Side-chain replacements in a minibinder against ribonuclease VapC

The target was ribonuclease VapC from a Chloroflexia bacterium.

Target sequence: MRYVLDTSVVSELRLDNPNQNVWQWSTNVAEESVSISVVTIAEIRSGIVRLPAGKRRQALELWLDRDVRERFRGRILGIDEVVADVCGQLLGQRHVTPAVRRIMDFWIAAIAKHHGLTLVTKNVRDFQDLDVPIINPWTEEATS

Starting binder: MSAEEIAKEVTEAVEKAMEELGKKLGFTKMKFKPYSYREEDDKYVTLRLTFRVFYEDDKGKRAEVELFAIVRLPRRGRQ

Predicted starting complex, target first:
Amino acid sequence: MRYVLDTSVVSELRLDNPNQNVWQWSTNVAEESVSISVVTIAEIRSGIVRLPAGKRRQALELWLDRDVRERFRGRILGIDEVVADVCGQLLGQRHVTPAVRRIMDFWIAAIAKHHGLTLVTKNVRDFQDLDVPIINPWTEEATS
Amino acid sequence: MSAEEIAKEVTEAVEKAMEELGKKLGFTKMKFKPYSYREEDDKYVTLRLTFRVFYEDDKGKRAEVELFAIVRLPRRGRQ
């Protein structure tokens, strides 16, 4: 296992016509090298719950509950006591308390850091201060 | 015969079938991405197989097929 995807990548790959660079990156990496975290499950579920009842919400529920879970079975990384300690270290190293909206970024970074994984995201700026390897498959650049 | 040996045979058969399907549908490129996840309890060895198949034609049209399979054998064999 080498990579953990954030929600931006998982959501892009659901689209009928994903960005060409993201699609090619996804097809070129070994499937067993790619993981997601429980934070991505939470973020996707939160987005679904905000939708009104209807066909679109039902389709996304099925996609999350069947397609995402089956694809990543055994590769959905959780939060345990060790990951929580890493997250606490990242939070405590901040000079100023992070905004509440950034807490999920710290959890994803803690998971990636604990497992020695490269974080794959569109949102490089959200993570570049968290001392984890980063790649952006929209540009195919790796940043730390 | 182990669950792993059966899963290998299934994987090879699926890859070949998806190659034939891609050609019939007019695709010129295929990438085949197998994955297996092993579970074991006191009764069974279970391998959950995921196959992601990516197609592209010579005009850049893209398609993805996902397939799932389960190989399950009793832990205590029978003769």

All structures and effects below came from computer prediction, and none was confirmed by experiment.

1. The first mutant combined Lys33→Tyr and Phe54→Gln in the binder. Lys33 had hydrogen-bonded to the target backbone at Ser26 and Val29, while Phe54 had rested against the target's Trp23 and Thr27. The predicted effect was much weaker binding, so the starting design remained the current lead. The mutant could not be placed reliably on the target. Losing either the flexible donor or the aromatic cover over Trp23 could have been responsible.

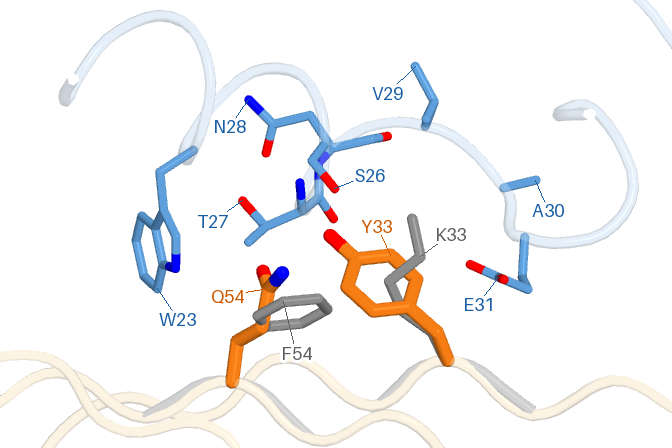
Lys33→Tyr and Phe54→Gln laid onto the earlier pose near Trp23, Ser26, Thr27 and Val29, with old side chains gray, new ones orange and target residues blue. Throughout, dashed lines are the polar contacts of just the one model drawn; the text goes by what most predictions agree on, which may be fewer bonds.

2. Tyr35→Glu replaced a ring that lay against the target's Glu31, Glu32 and Arg75 and hydrogen-bonded to the backbone of Arg73. On this prediction, it would make binding much weaker, and it was dropped. No dependable complex emerged. Removing the ring and putting a negative charge beside the target's glutamates probably both hurt.

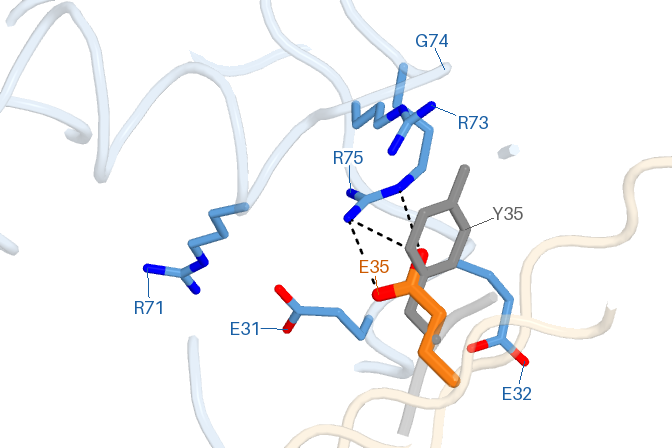
Tyr35→Glu with the target's Glu31, Glu32, Arg73 and Arg75.

3. Arg52→His changed a residue that formed a salt bridge with the target's Glu31 and touched the like-charged Arg71. Predicted binding came out weaker than for the current lead, which stayed. The binding geometry was uncertain, but histidine is shorter and mostly neutral, so it probably could not maintain the salt bridge.

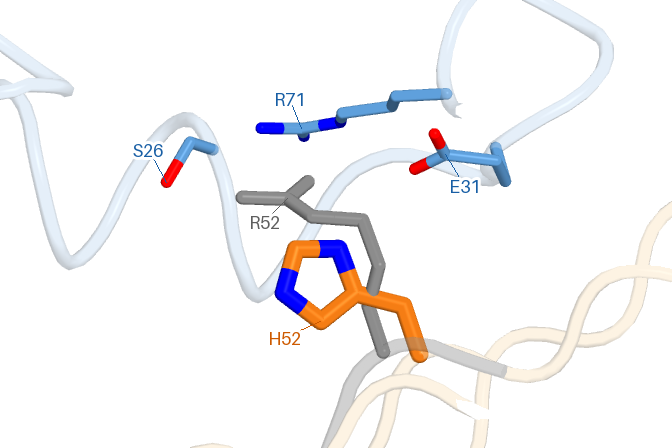
Arg52→His with the target's Ser26, Glu31 and Arg71.

4. Next came Lys33→Arg with Glu64→Leu. Lys33 had bonded to the target backbone at Ser26 and Val29, and Glu64 had made no consistent contact. The pair left the modelled hold on the target much tighter, and this mutant became the current lead. Arg33 bonded to the backbone of the target's Thr27 and Val29, and Leu64 settled against Trp23. The binder's Arg48 also gained a salt bridge to Glu70, and its Phe54 reached Ser26. Arginine's multiple donors and leucine's nonpolar surface plausibly suited these spots, though their contributions could not be separated.

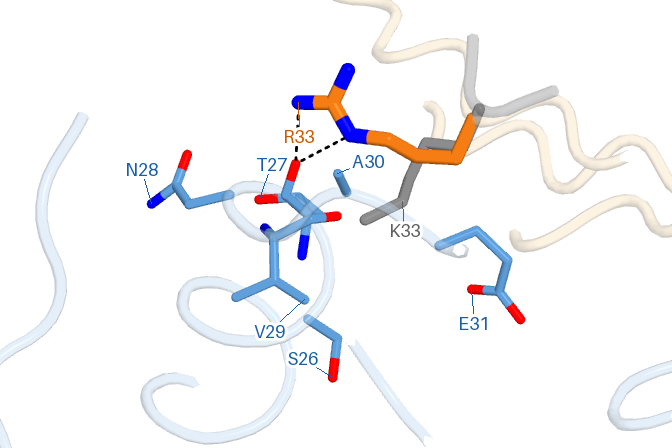
Lys33→Arg beside the target stretch from Ser26 to Glu31.

5. Tyr37→Arg was paired with Ala63→Lys. Tyr37 had leaned on the target's Arg73 and Gly74, while Ala63 had only grazed Trp23. The expected effect was stronger binding, and both replacements were carried forward. Arg37 hydrogen-bonded to the backbone of Arg73. Lys63 formed a salt bridge with the target's Asp16 and a hydrogen bond from its backbone to Trp23, and the binder's Lys61 also engaged Asp16 and Asn17. Positive charge near Asp16 may have outweighed a few contacts lost elsewhere, but neither replacement was tested alone.

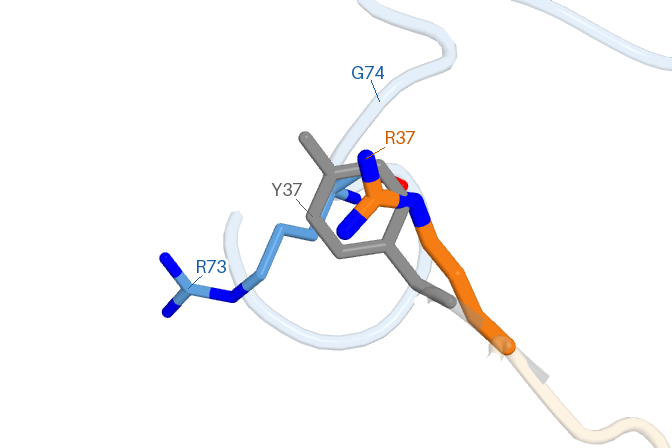
Tyr37→Arg with the target's Arg73 and Gly74.

6. This mutant carried Arg48→Trp and Arg62→Leu. Arg48 had paired with the target's Glu70 and touched Arg73. Arg62 had stretched across Asn17, Pro18, Gln20 and Trp23, hydrogen-bonding to Asn17 and the Pro18 backbone. On this prediction, the pair would weaken binding, so it was not kept. Trp48 still touched Arg73 but offered Glu70 no charge. Leu62 kept the main-chain bonds to Asn17 but lost Pro18, and the salt bridge from the binder's Lys61 to Asp16 disappeared. The lost polar contacts were a plausible cause.

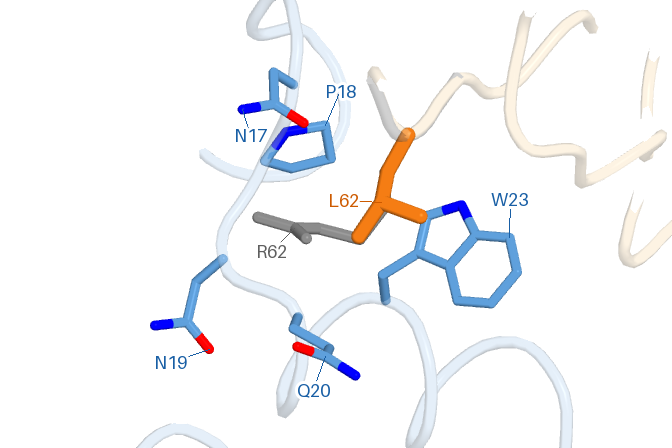
Arg62→Leu with target residues Asn17 to Gln20 and Trp23.

7. Tyr35→Glu was tried with Arg62→Glu. In the current lead, Tyr35 touched the target's Glu31 and Glu32 and hydrogen-bonded to Arg75, while Arg62 covered the Asn17 loop. Computed binding came out far weaker, and the lead was unchanged. The mutant had no trustworthy pose. Glu35 had already been very costly alone, so this said little about Glu62.

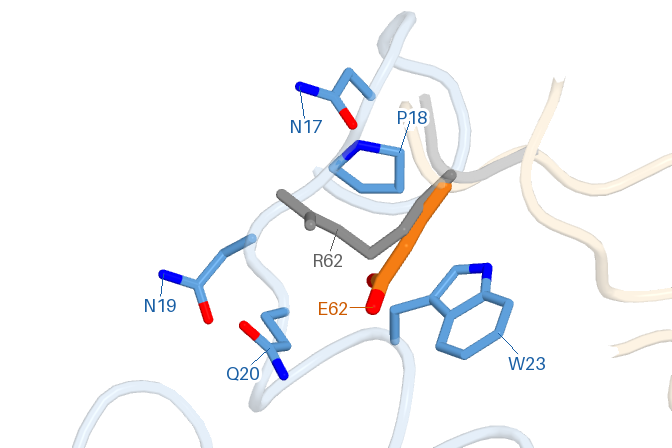
Arg62→Glu laid onto the earlier pose beside the target's Asn17, Pro18, Gln20 and Trp23.

8. Arg37→Phe and Arg48→Lys changed residues that both touched the target's Arg73, with Arg37 bonding to its backbone and Arg48 also pairing with Glu70. They left the predicted hold much looser and were discarded. Phe37 lay against Arg73 and Gly74 without the hydrogen bond. Lys48 lost the salt bridge yet stayed close to Arg73, so it may have kept the repulsion without the compensating attraction.

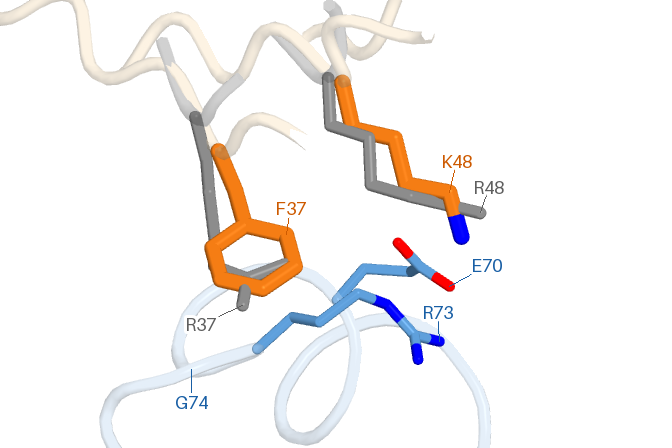
Arg48→Lys and Arg37→Phe with the target's Glu70, Arg73 and Gly74.

9. Arg62→Lys was made alone, at the position spanning the target's Asn17, Pro18, Gln20 and Trp23. The predicted effect was weaker binding, so Arg62 stayed. Lysine kept the main-chain bonds to Asn17 and still touched Gln20 and Trp23, but lost the hydrogen bond to Pro18 and the close fit against Asn17 and Pro18. Since the charge was unchanged, arginine's reach and broad guanidinium group seemed to be what mattered.

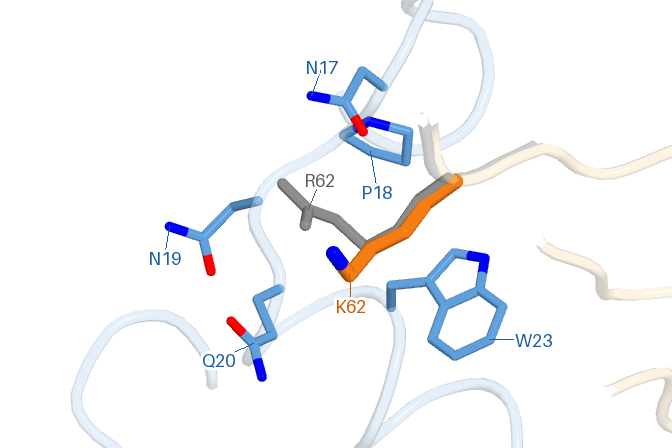
Arg62→Lys with the target's Asn17, Pro18, Gln20 and Trp23.

10. Glu66→Val replaced a carboxylate that sat close to the target's Asp67. On this prediction, it would strengthen binding, and the mutant became the current lead. Val66 made no consistent target contact, so the gain probably came from relieving repulsion, perhaps helped by valine's preference for strands. The binder's Arg52 also gained hydrogen bonds to the backbone of the target's Ser26 and Val29, while its Tyr35 lost contact with Arg75.

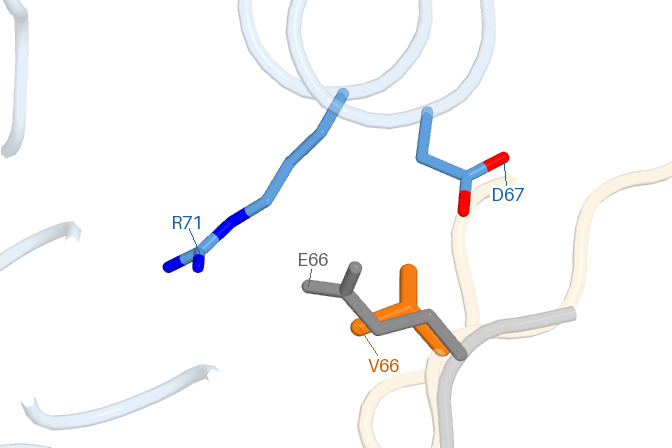
Glu66→Val with the target's Asp67 and Arg71.

11. Arg48→Asp came with Phe54→Met. Arg48 had formed the salt bridge to the target's Glu70, and Phe54 had covered Trp23, Ser26 and Thr27. Modelled binding came out far weaker than for the current lead, and neither was kept. The mutant's position on the target was unresolved. Aspartate might have repelled Glu70, and methionine lacked the flat ring that had met Trp23.

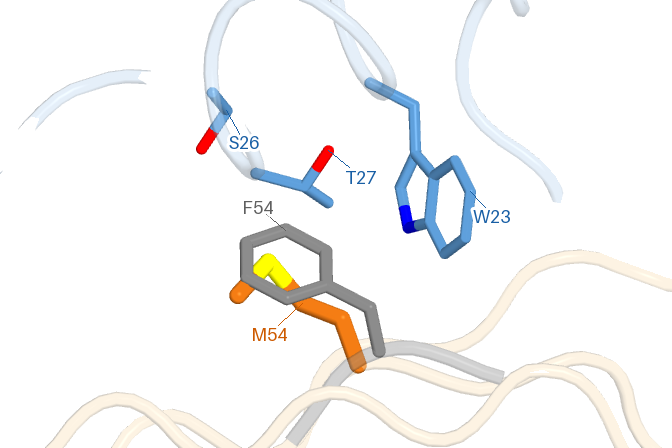
Phe54→Met with the target's Trp23, Ser26 and Thr27.

12. Tyr55→Phe was combined with Lys63→Tyr. Tyr55 had only brushed the target's Trp23, whereas Lys63 had paired with Asp16 and bonded to Trp23 through its backbone. The pair left the expected hold much looser and was set aside. No reliable pose was found. Losing the charge facing Asp16 seemed the likelier cause, although an effect of the missing Tyr55 hydroxyl could not be excluded.

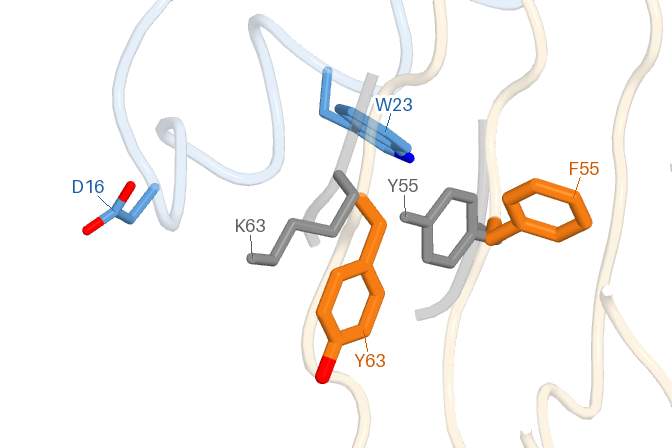
Lys63→Tyr and Tyr55→Phe with the target's Asp16 and Trp23.

13. Phe54→Ile and Arg62→Val changed residues that both touched the target's Trp23, with Phe54 extending to Thr27 and Arg62 to the Asn17 loop. The computed effect was much weaker binding, so the lead stood. The complex was too uncertain for its contacts to be read. These shorter, branched side chains probably could not cover the same surface.

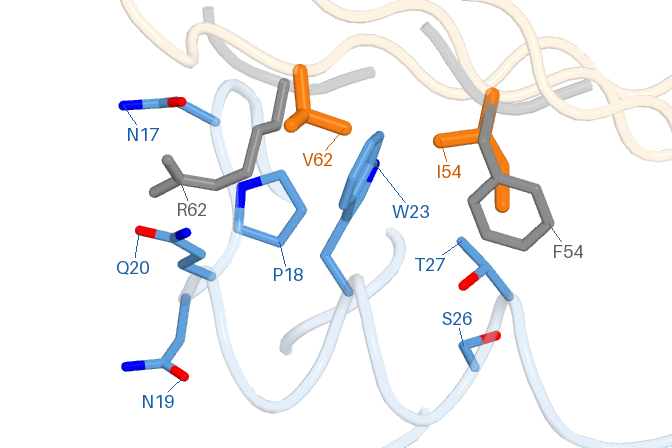
Arg62→Val and Phe54→Ile laid onto the earlier pose near the target's Asn17, Pro18, Trp23 and Thr27.

14. Glu39→Asp was paired with Phe68→Tyr. Glu39 had only just reached the target's Arg73, and Phe68 had rested on Asp67, Glu70 and Arg71. On this prediction, the pair would make binding much weaker, and it was dropped. Tyr68 kept those contacts and added a hydrogen bond to the Asp67 backbone, while Asp39 made no lasting contact. The binder's Lys61 lost its salt bridge to Asp16, but the contacts did not explain so large a fall.

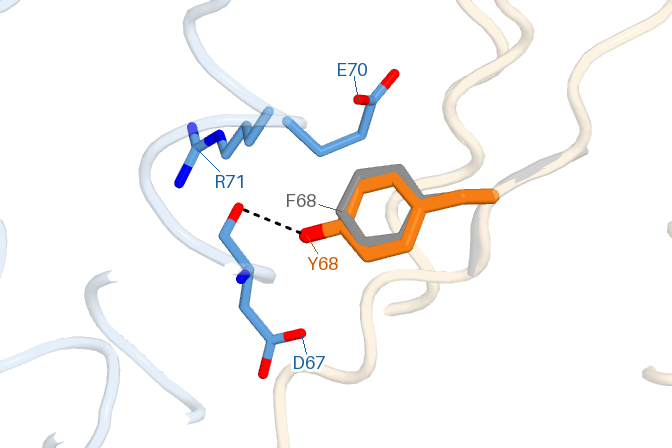
Phe68→Tyr with the target's Asp67, Glu70 and Arg71.

15. Phe54→Tyr added a hydroxyl to the ring covering the target's Trp23, Ser26 and Thr27. Predicted binding came out about equal to that of the current lead, which kept Phe54. Tyr54 preserved the packing and hydrogen-bonded to Ser26, but the binder lost its Lys61 salt bridge to Asp16 and its Lys63 backbone bond to Trp23. These changes may have cancelled out.

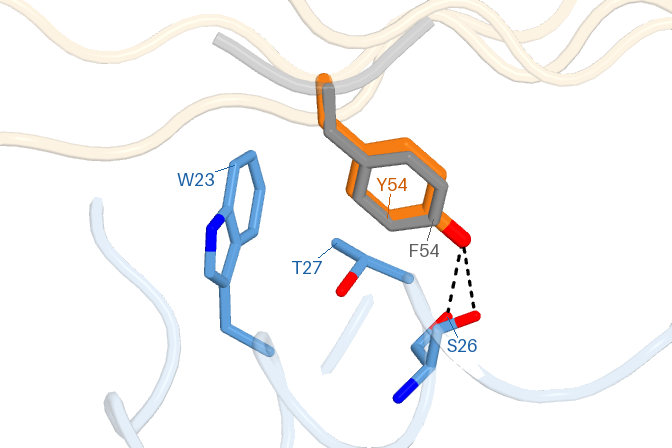
Phe54→Tyr with the target's Trp23, Ser26 and Thr27.

16. This mutant had Lys31→Arg and Arg48→Met. Lys31 had touched the target's Thr27, and Arg48 had engaged Glu70 and Arg73. The pair left the computed hold much looser and was not carried forward. Arg31 still touched Thr27, but Met48 only skimmed Glu70. The binder's Lys61 also let go of Asp16 and Asn17. The missing Glu70 salt bridge was a reasonable suspect, though it was not isolated.

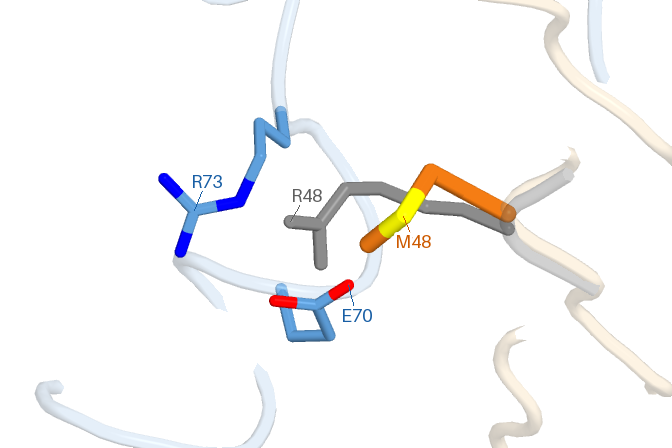
Arg48→Met with the target's Glu70 and Arg73.

17. Phe54→Tyr was combined with Arg62→Thr. Phe54 had covered the target's Trp23, Ser26 and Thr27, and Arg62 had run from Asn17 and Pro18 to Trp23. The predicted effect was weaker binding, so the lead was retained. Tyr54 again bonded to Ser26, and Thr62 bonded to Gln20 but lost Pro18. Because Tyr54 alone had been about neutral, the decline probably came from threonine's short reach.

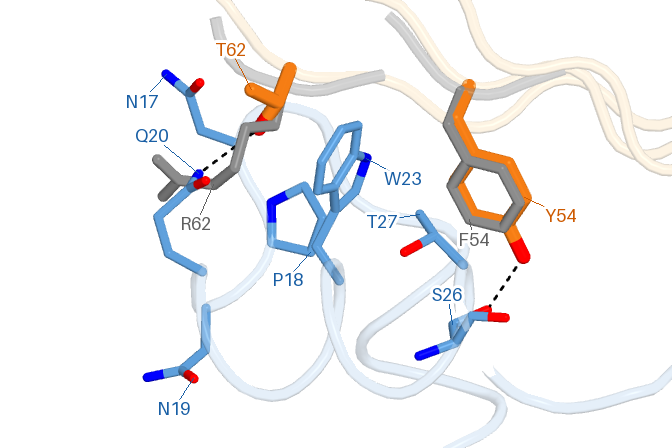
Arg62→Thr and Phe54→Tyr with the target's Asn17, Pro18, Gln20, Trp23 and Ser26.

The best design overall was mutant 10, carrying Lys33→Arg, Tyr37→Arg, Ala63→Lys, Glu64→Leu and Glu66→Val. It had a confidently modelled interface and was predicted to bind much more strongly than the starting design.

Final binder: MSAEEIAKEVTEAVEKAMEELGKKLGFTKMKFRPYSRREEDDKYVTLRLTFRVFYEDDKGKRKLVVLFAIVRLPRRGRQ

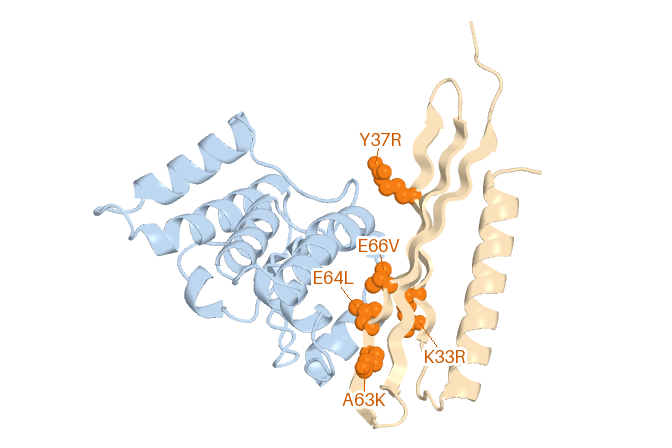
The whole final complex, with the target pale blue, the binder pale orange and side chains that differ from the start as orange spheres.

The predictions favored binder strands that offered long, positive side chains to the target's acids and exposed backbone. Lys61 and Lys63 met the target's Asp16, Arg52 met Glu31 and the backbone at Ser26 and Val29, and Arg48 met Glu70. Arg62 fitted the Asn17 and Pro18 loop, where even lysine fell short. Arg33, bonded to the Thr27 backbone, and Arg37, against Arg73, were favored only as parts of pairs. So was Leu64, whose contact with Trp23 did not persist in the final model.

Aromatic rings carried most of the remaining interface: Phe54 (or tyrosine) over the target's Trp23, Ser26 and Thr27, Tyr35 against Glu31 and Glu32, and Phe68 against Asp67, Glu70 and Arg71. The predictions favored keeping acids away from binder positions 35 and 66, and keeping arginine at 52 and 62. Every mutant that gave up Arg48 or the ring at 54 also fared worse, although each carried a second replacement. Extra hydrogen bonds from new hydroxyls did not, in these models, guarantee a tighter hold.